The target is a bacterial protein containing a HicB-like antitoxin domain.

Target sequence: MENSSKKLYNYTVLLEKEQDGGYHAFCPVLKGCHSQGDTFEEAVENITEAIELYLESLMADHQPIPKEDLIVKPLTIIV

Starting nanobody, numbered sequentially along the chain: QVQLQESGGGLVQAGGSLRLSCAASGNLDGIRSFGWYRQAPGKEREFVAGIGSRTTLYADSVKGRFTISRDNAKNTVYLQMNSLKPEDTAVYYCAAFDPELVDLYWGQGTQVTVSS

Structure prediction before any mutation:
Amino acid sequence: MENSSKKLYNYTVLLEKEQDGGYHAFCPVLKGCHSQGDTFEEAVENITEAIELYLESLMADHQPIPKEDLIVKPLTIIV
Amino acid sequence: QVQLQESGGGLVQAGGSLRLSCAASGNLDGIRSFGWYRQAPGKEREFVAGIGSRTTLYADSVKGRFTISRDNAKNTVYLQMNSLKPEDTAVYYCAAFDPELVDLYWGQGTQVTVSS
């Protein structure tokens, strides 16, 4: 049963494999929003909670919620 | 209904430390995250630190100096403030976020004064 005061927010996250195992995750649109996890799934769960905390802080400070205007384009470069 | 009671504020010299506590009571079902906010005289309230079940978040101005933590058995949230500066002077508020309501419960605040 959905609460009528809930809102949906969509953000892109990027994950990087770390040298000693695990993943670092971050949300490019939300400056400073980073997280880590031992597995891909854990890193996704952790960055999800970090985004929630970030948005909660913006709401509490009456700041606008950033809209994602991000394009991710992989490029193949031959050298 | 959630009730939050801050304690631990006071007067401290620059470079000193304080530890704030926030005791949470009432119906805590669904409350997964807490935060500390502060309001200096003549300024808008600003975010200081937040804590969820797995993660923490800090304002840039306090990173490396402040640490948020929680003790779920005591329903208490802490803010350890080290290397205090006069610009940290403010009333510090504890907040709890209810994601079902997209709303915050606030404590009454505790004064922190950092003298030079």

All structures, and all judgements of whether a mutation helps, harms or preserves binding, are computed rather than measured.

The first design introduces T55A in CDR2, and the modelled interaction becomes much stronger. The starting nanobody has no reliable binding pose, whereas Ala55 rests against the target's Glu49 and hydrogen-bonds to it through the backbone. Removing the branched threonine side chain may let the loop approach the target helix closely. This design becomes the parent, on which further mutations are made.

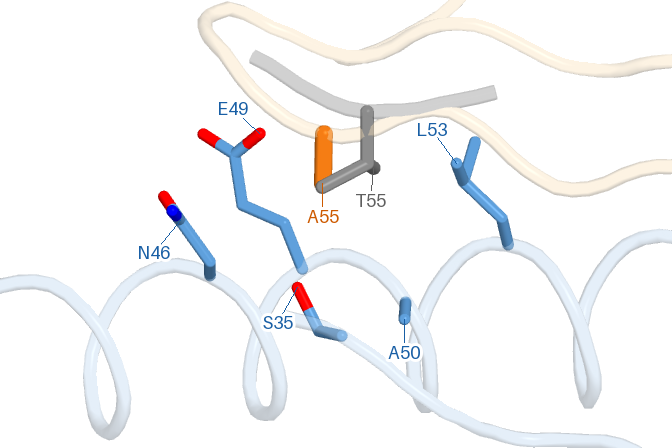
T55A, with the old side chain in gray, the new one in orange and target residues, including Asn46 and Glu49, in blue. In every panel, a dashed line is a polar contact in that particular model; a bond that most other predictions lack is treated as absent in the text.

F97Y, in CDR3, strengthens the modelled interaction and is carried forward. Tyr97 lies against the target's Glu56 and Met59, just as phenylalanine does. A hydroxyl may suit this partly polar surface, but no new contact accounts for the gain.

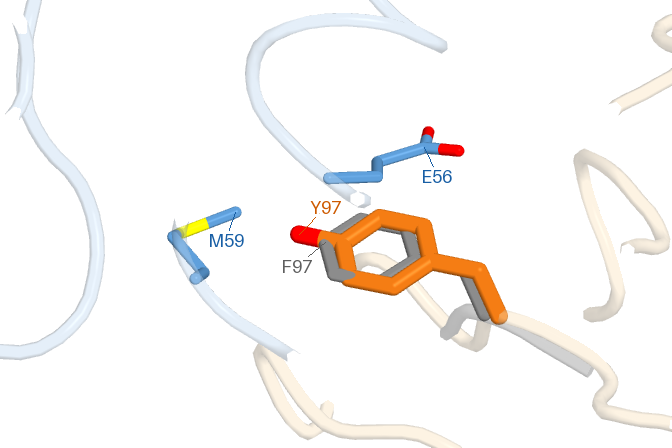
F97Y beside the target's Glu56 and Met59.

With A55Y, the modelled interaction is far weaker. The parent's Ala55 fits against the target's Asn46 and Glu49, but the tyrosine design has no dependable pose. Since threonine also fares poorly, this site probably has room for only a small side chain. Alanine stays.

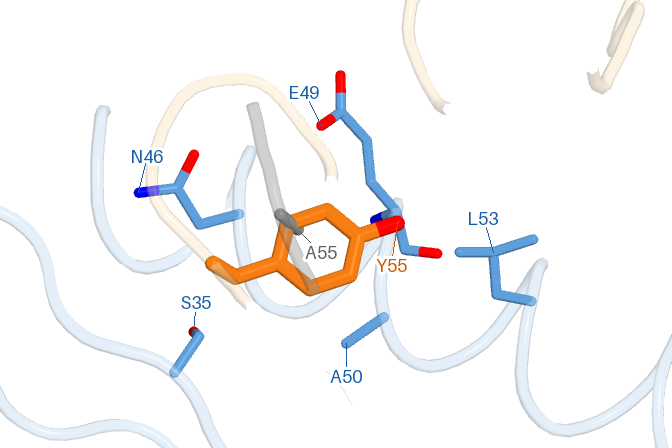
A55Y near the target's Asn46, Glu49 and Ala50.

The CDR3 mutation L104I weakens the modelled interaction and is not kept. Both isomers touch the target's Ala60, but the binder's Arg32 loses its packing against target Glu52 and its salt bridge to target Glu56. Branching closer to the backbone may shift the loops enough to disturb these contacts.

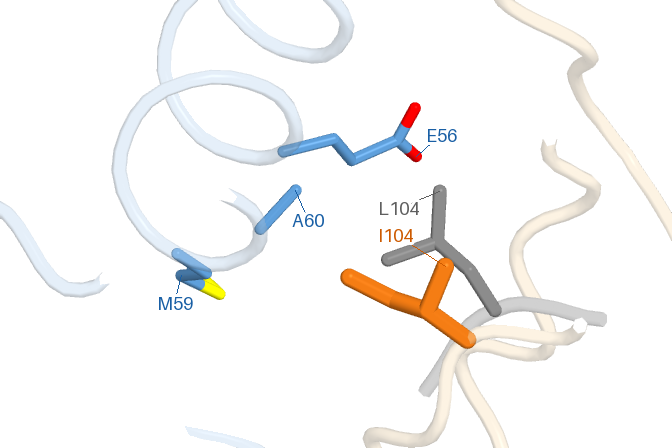
L104I with the target's Glu56, Met59 and Ala60.

I51V leaves the modelled interaction essentially unchanged. Either side chain at this CDR2 position only grazes the target's Leu53, so removing one carbon seems to matter little. The parent keeps isoleucine.

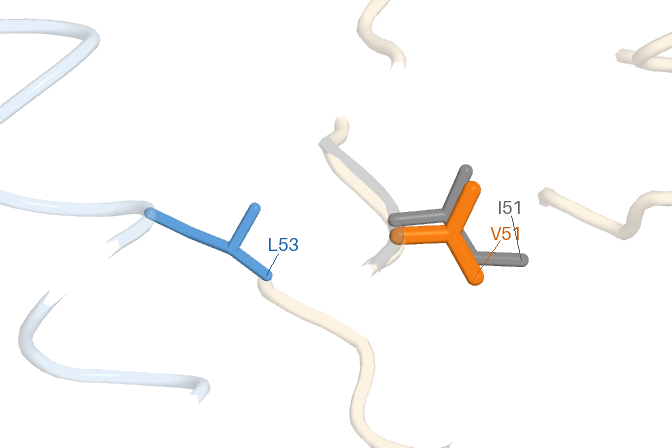
I51V near the target's Leu53.

A weaker modelled interaction follows from R32F in CDR1. Arg32 forms salt bridges with the target's Glu52 and Glu56, while phenylalanine makes no stable contact, presumably because its nonpolar ring offers carboxylates little. The binder's Ser53 also loses a hydrogen bond to target Glu49, and although its Val102 gains contact with target Lys6, arginine is retained.

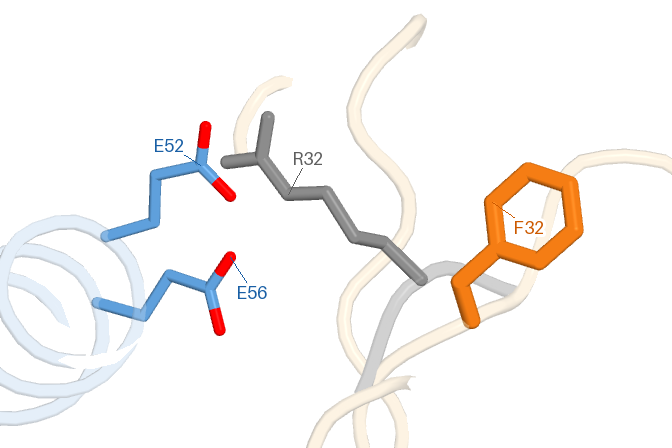
R32F with the target's Glu52 and Glu56.

T56I, in CDR2, makes the modelled interaction much weaker and is discarded. Threonine and isoleucine both merely brush the target's Leu53, and the binder's Arg54 and Ala55 even gain packing against target Glu49 and Ala50, respectively. The contacts do not explain the loss.

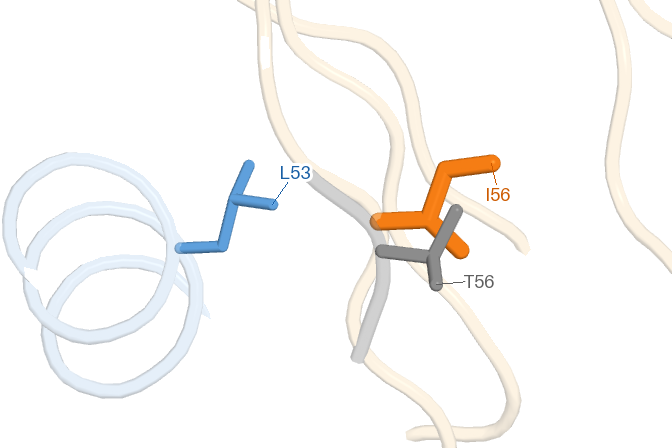
T56I near the target's Leu53.

At the next CDR2 position, L57A sharply weakens the modelled interaction. The parent's Leu57 sits against the target's Leu53 and Tyr54, and with alanine no convincing pose is found. A methyl group is probably too short to cover this hydrophobic patch, and leucine stays.

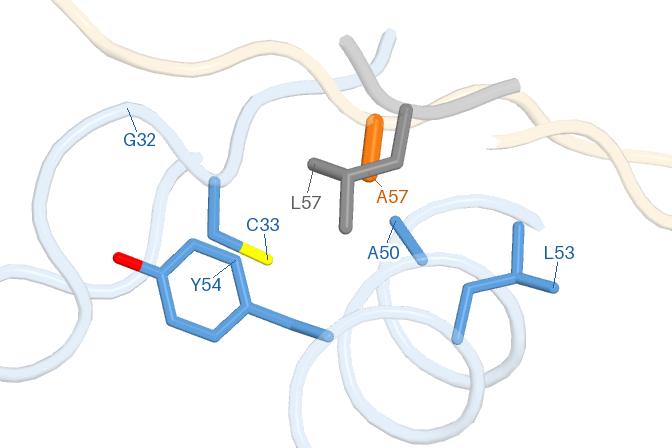
L57A with the target's Ala50, Leu53 and Tyr54.

L57F also gives a far weaker modelled interaction and is set aside. Leucine's packing on the target's Leu53 and Tyr54 again gives way to an uncertain pose. Phenylalanine is amply hydrophobic, which suggests that shape matters here as well.

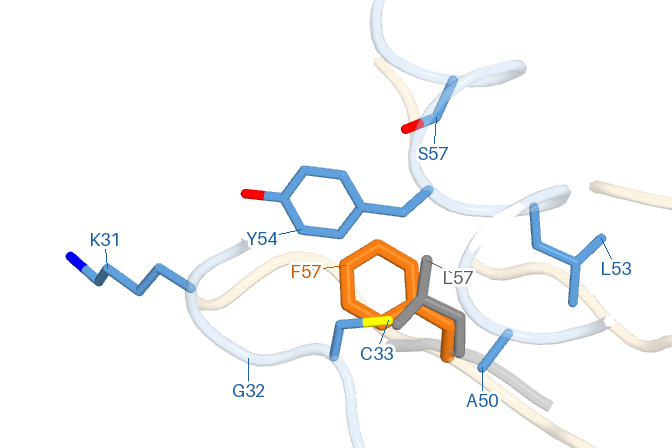
L57F amid target residues including Cys33, Leu53, Tyr54 and Ser57.

The modelled interaction gets stronger with L104H. Histidine keeps leucine's contact with the target's Ala60 and also reaches target Glu56, while the binder's Arg54 gains packing against target Glu45 and Glu49. A flat, polar ring may suit the edge of this acidic surface better than either leucine or isoleucine. The parent now carries T55A/F97Y/L104H.

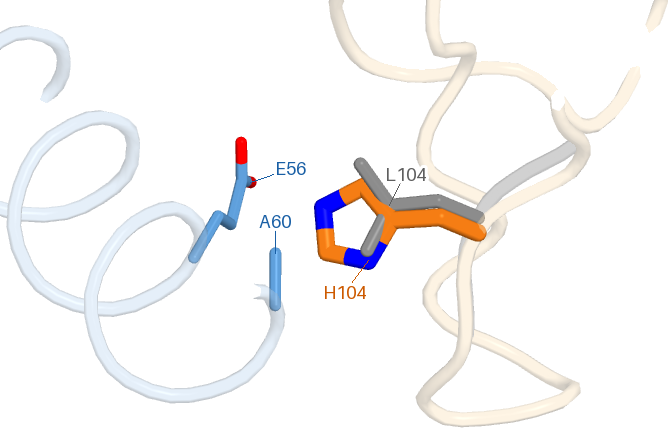
L104H beside the target's Glu56 and Ala60.

S53Y, in CDR2, has little effect on the modelled interaction and is not adopted. Serine's side-chain hydrogen bond to the target's Glu49 disappears, as does the contact between binder Val102 and target Ser5. The backbone bond from position 53 to that glutamate survives and may be the more important link.

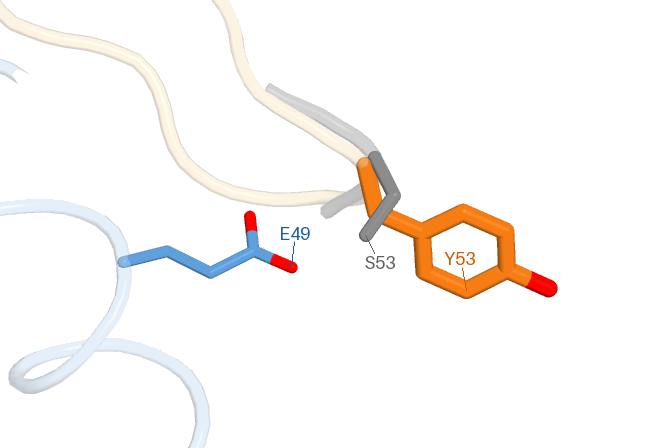
S53Y near the target's Glu49.

Under L57P, the modelled interaction weakens greatly. Proline still touches the target's Leu53 but no longer its Tyr54, and the binder's Lys63 loses its hydrogen bond to the backbone of target Gly32. A new bond from binder His104 to the backbone of target Glu56 does not compensate. Proline probably covers too little of the patch and may also strain the backbone, so leucine remains.

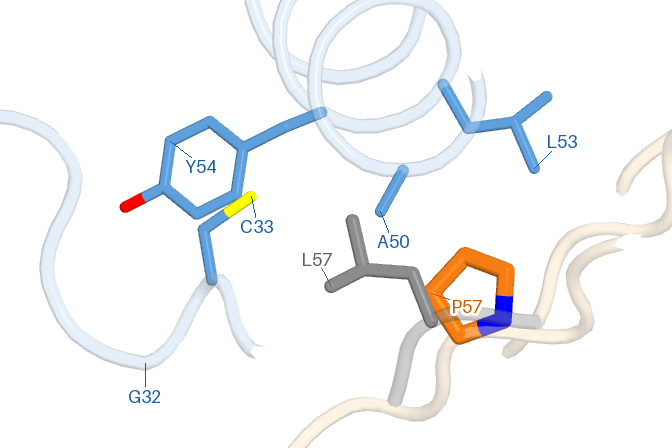
L57P with the target's Gly32, Leu53 and Tyr54.

P99G, in CDR3, neither strengthens nor weakens the modelled interaction appreciably. Both residues have only marginal contact with the target's Lys6, although binder Arg32 stops packing against target Glu52. Proline's rigidity appears dispensable here, but the parent is unchanged.

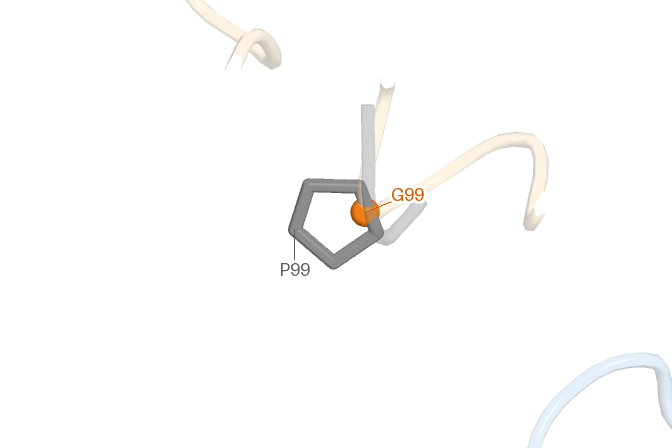
P99G, with no target residue close enough to be drawn.

The modelled interaction holds about level with S33N in CDR1. Serine hydrogen-bonds to the target's Glu56; asparagine bonds to both Glu52 and Glu56 and packs against the target's Leu53 and Glu56. Binder His104 also gains a bond to the Glu56 backbone. However, binder Arg32 loses its Glu52 packing and Glu56 salt bridge, and binder Ser53 loses its side-chain bond to target Glu49. Gains and losses seem to cancel, and serine is kept.

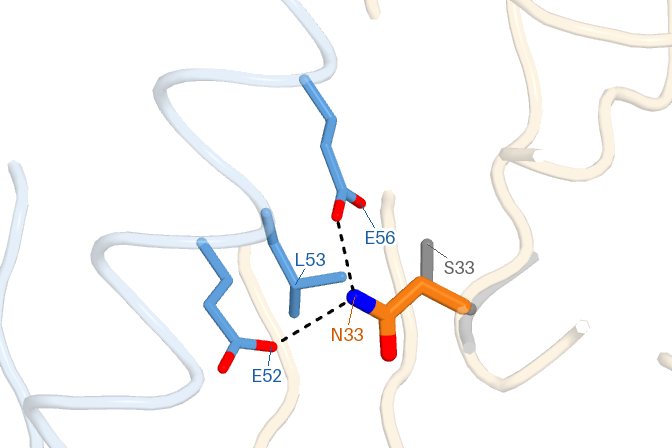
S33N with the target's Glu52, Leu53 and Glu56.

S53K produces about the same modelled interaction as the parent and is not carried forward. Lysine keeps the backbone bond to the target's Glu49 but, despite its charge, forms no salt bridge in place of serine's side-chain bond. Binder Arg54 also loses its packing on target Glu45 and Glu49. As with tyrosine, side-chain identity at position 53 appears secondary.

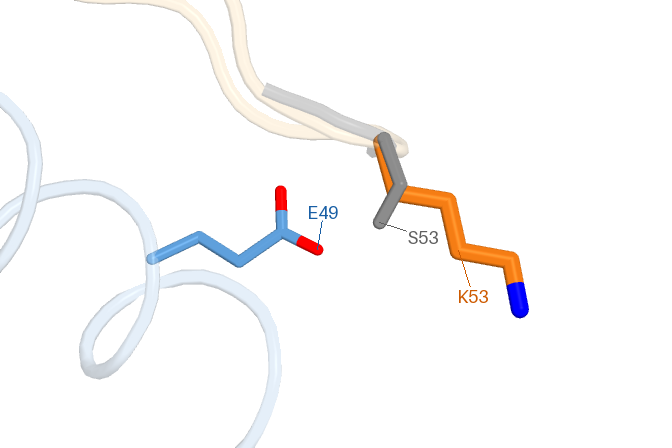
S53K near the target's Glu49.

Y97T leaves the modelled interaction much weaker, so tyrosine stays. Threonine still touches the target's Glu56 but loses its Met59. Elsewhere, binder Val102 leaves target Ser5 and binder Ala55 gains target Ala50. Both phenylalanine and tyrosine span Glu56 and Met59, suggesting that a hydroxyl cannot substitute for the reach of an aromatic ring.

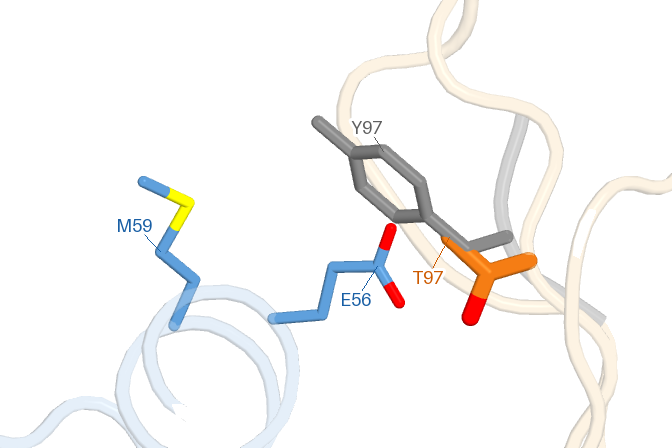
Y97T beside the target's Glu56 and Met59.

With R32H, the modelled interaction is largely preserved. Histidine replaces arginine's salt bridges with hydrogen bonds to the target's Glu52 and Glu56 and still packs on Glu52, while binder Ala55 gains contact with target Ala50. Set beside phenylalanine, this suggests that the position needs a polar partner for the glutamates, though not necessarily a full charge. The parent keeps arginine.

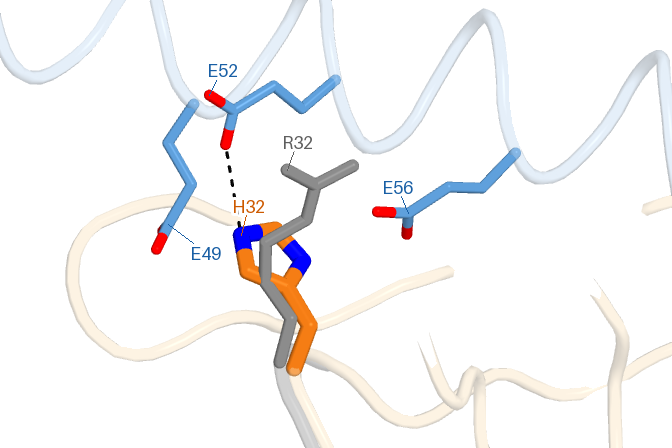
R32H with the target's Glu49, Glu52 and Glu56.

G52S, in CDR2, makes no clear difference to the modelled interaction. Glycine scarcely meets the target's Glu49 and Leu53, whereas serine hydrogen-bonds to the former and packs on the latter. Binder Ala55 gains target Ala50 but loses its backbone bond to Glu49, and binder Lys63 loses its bond to target Gly32. The exchange appears even, and glycine is retained.

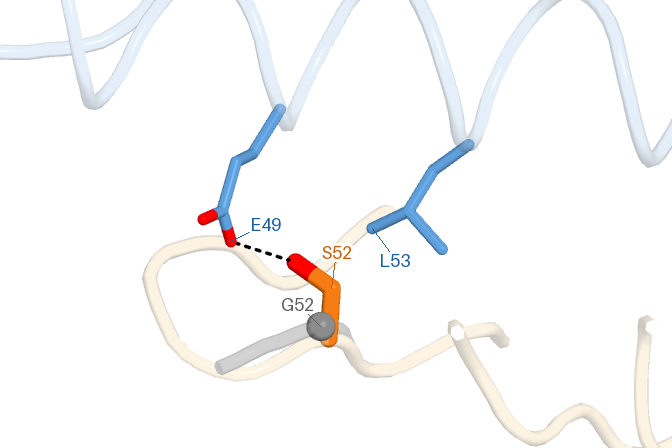
G52S with the target's Glu49 and Leu53.

L57F, now made in the parent containing His104, weakens the modelled interaction and is not kept. This time phenylalanine packs on the target's Leu53 and Tyr54, as leucine does, but binder Lys63 loses its bond to the backbone of target Gly32. The bulkier ring may displace the neighbouring framework. The penalty is milder than before, yet leucine is preferred in both backgrounds.

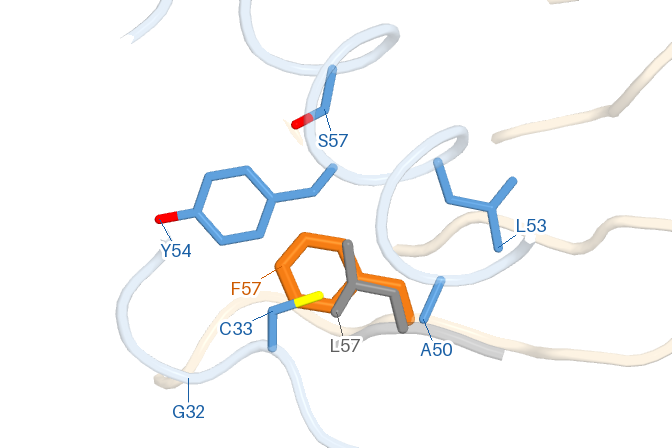
L57F amid target residues including Gly32, Leu53, Tyr54 and Ser57.

The best design overall is T55A/F97Y/L104H. Its modelled interaction is far stronger than that of the starting nanobody, although the predicted interface is only moderately certain.

Final sequence: QVQLQESGGGLVQAGGSLRLSCAASGNLDGIRSFGWYRQAPGKEREFVAGIGSRATLYADSVKGRFTISRDNAKNTVYLQMNSLKPEDTAVYYCAAYDPELVDHYWGQGTQVTVSS

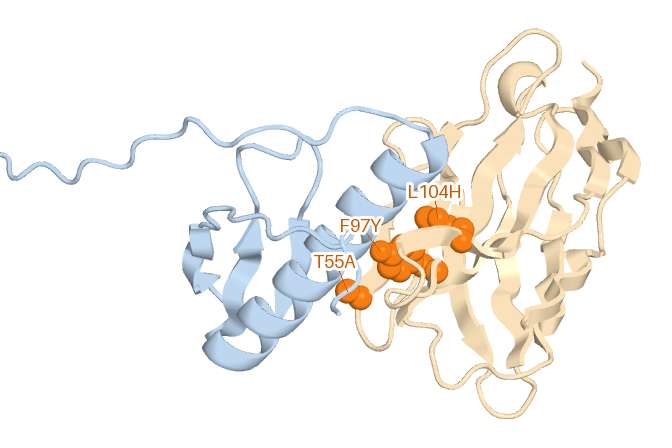
The final complex, with the target in pale blue, the binder in pale orange and the side chains that differ from the start as orange spheres.

For this target, the predictions favor a binder that follows the helical surface from Glu45 to Asp61, pairing polar groups with its acidic residues and closely fitted side chains with the nonpolar patches between them. In CDR2, a small residue at binder position 55 appears to let the backbone of positions 53 to 55 bond to target Glu49, while leucine at 57 covers target Leu53 and Tyr54. In CDR1, arginine or histidine at 32 engages target Glu52 and Glu56, helped by serine or asparagine at 33. In CDR3, the preference is for an aromatic residue at 97, with tyrosine ahead of phenylalanine, against target Glu56 and Met59, and for histidine at 104 against target Glu56 and Ala60.

Other modelled contacts are untested by mutation. The binder's framework residues Tyr37, Arg45, Phe47 and Trp106 together meet target Ser57, Ala60 and Asp61, and its Lys63 bonds to target Gly32. Binder Glu100 forms a salt bridge with target Lys6, beside binder Val102.

Binder positions 51, 52, 53 and 99 tolerate the substitutions tried, without predicted benefit. The predictions disfavor threonine or tyrosine at 55, alanine, proline or phenylalanine at 57, threonine at 97, a nonpolar ring at 32, and isoleucine at 56 or 104. Added contacts alone are a poor guide, since they often come with losses elsewhere in the interface.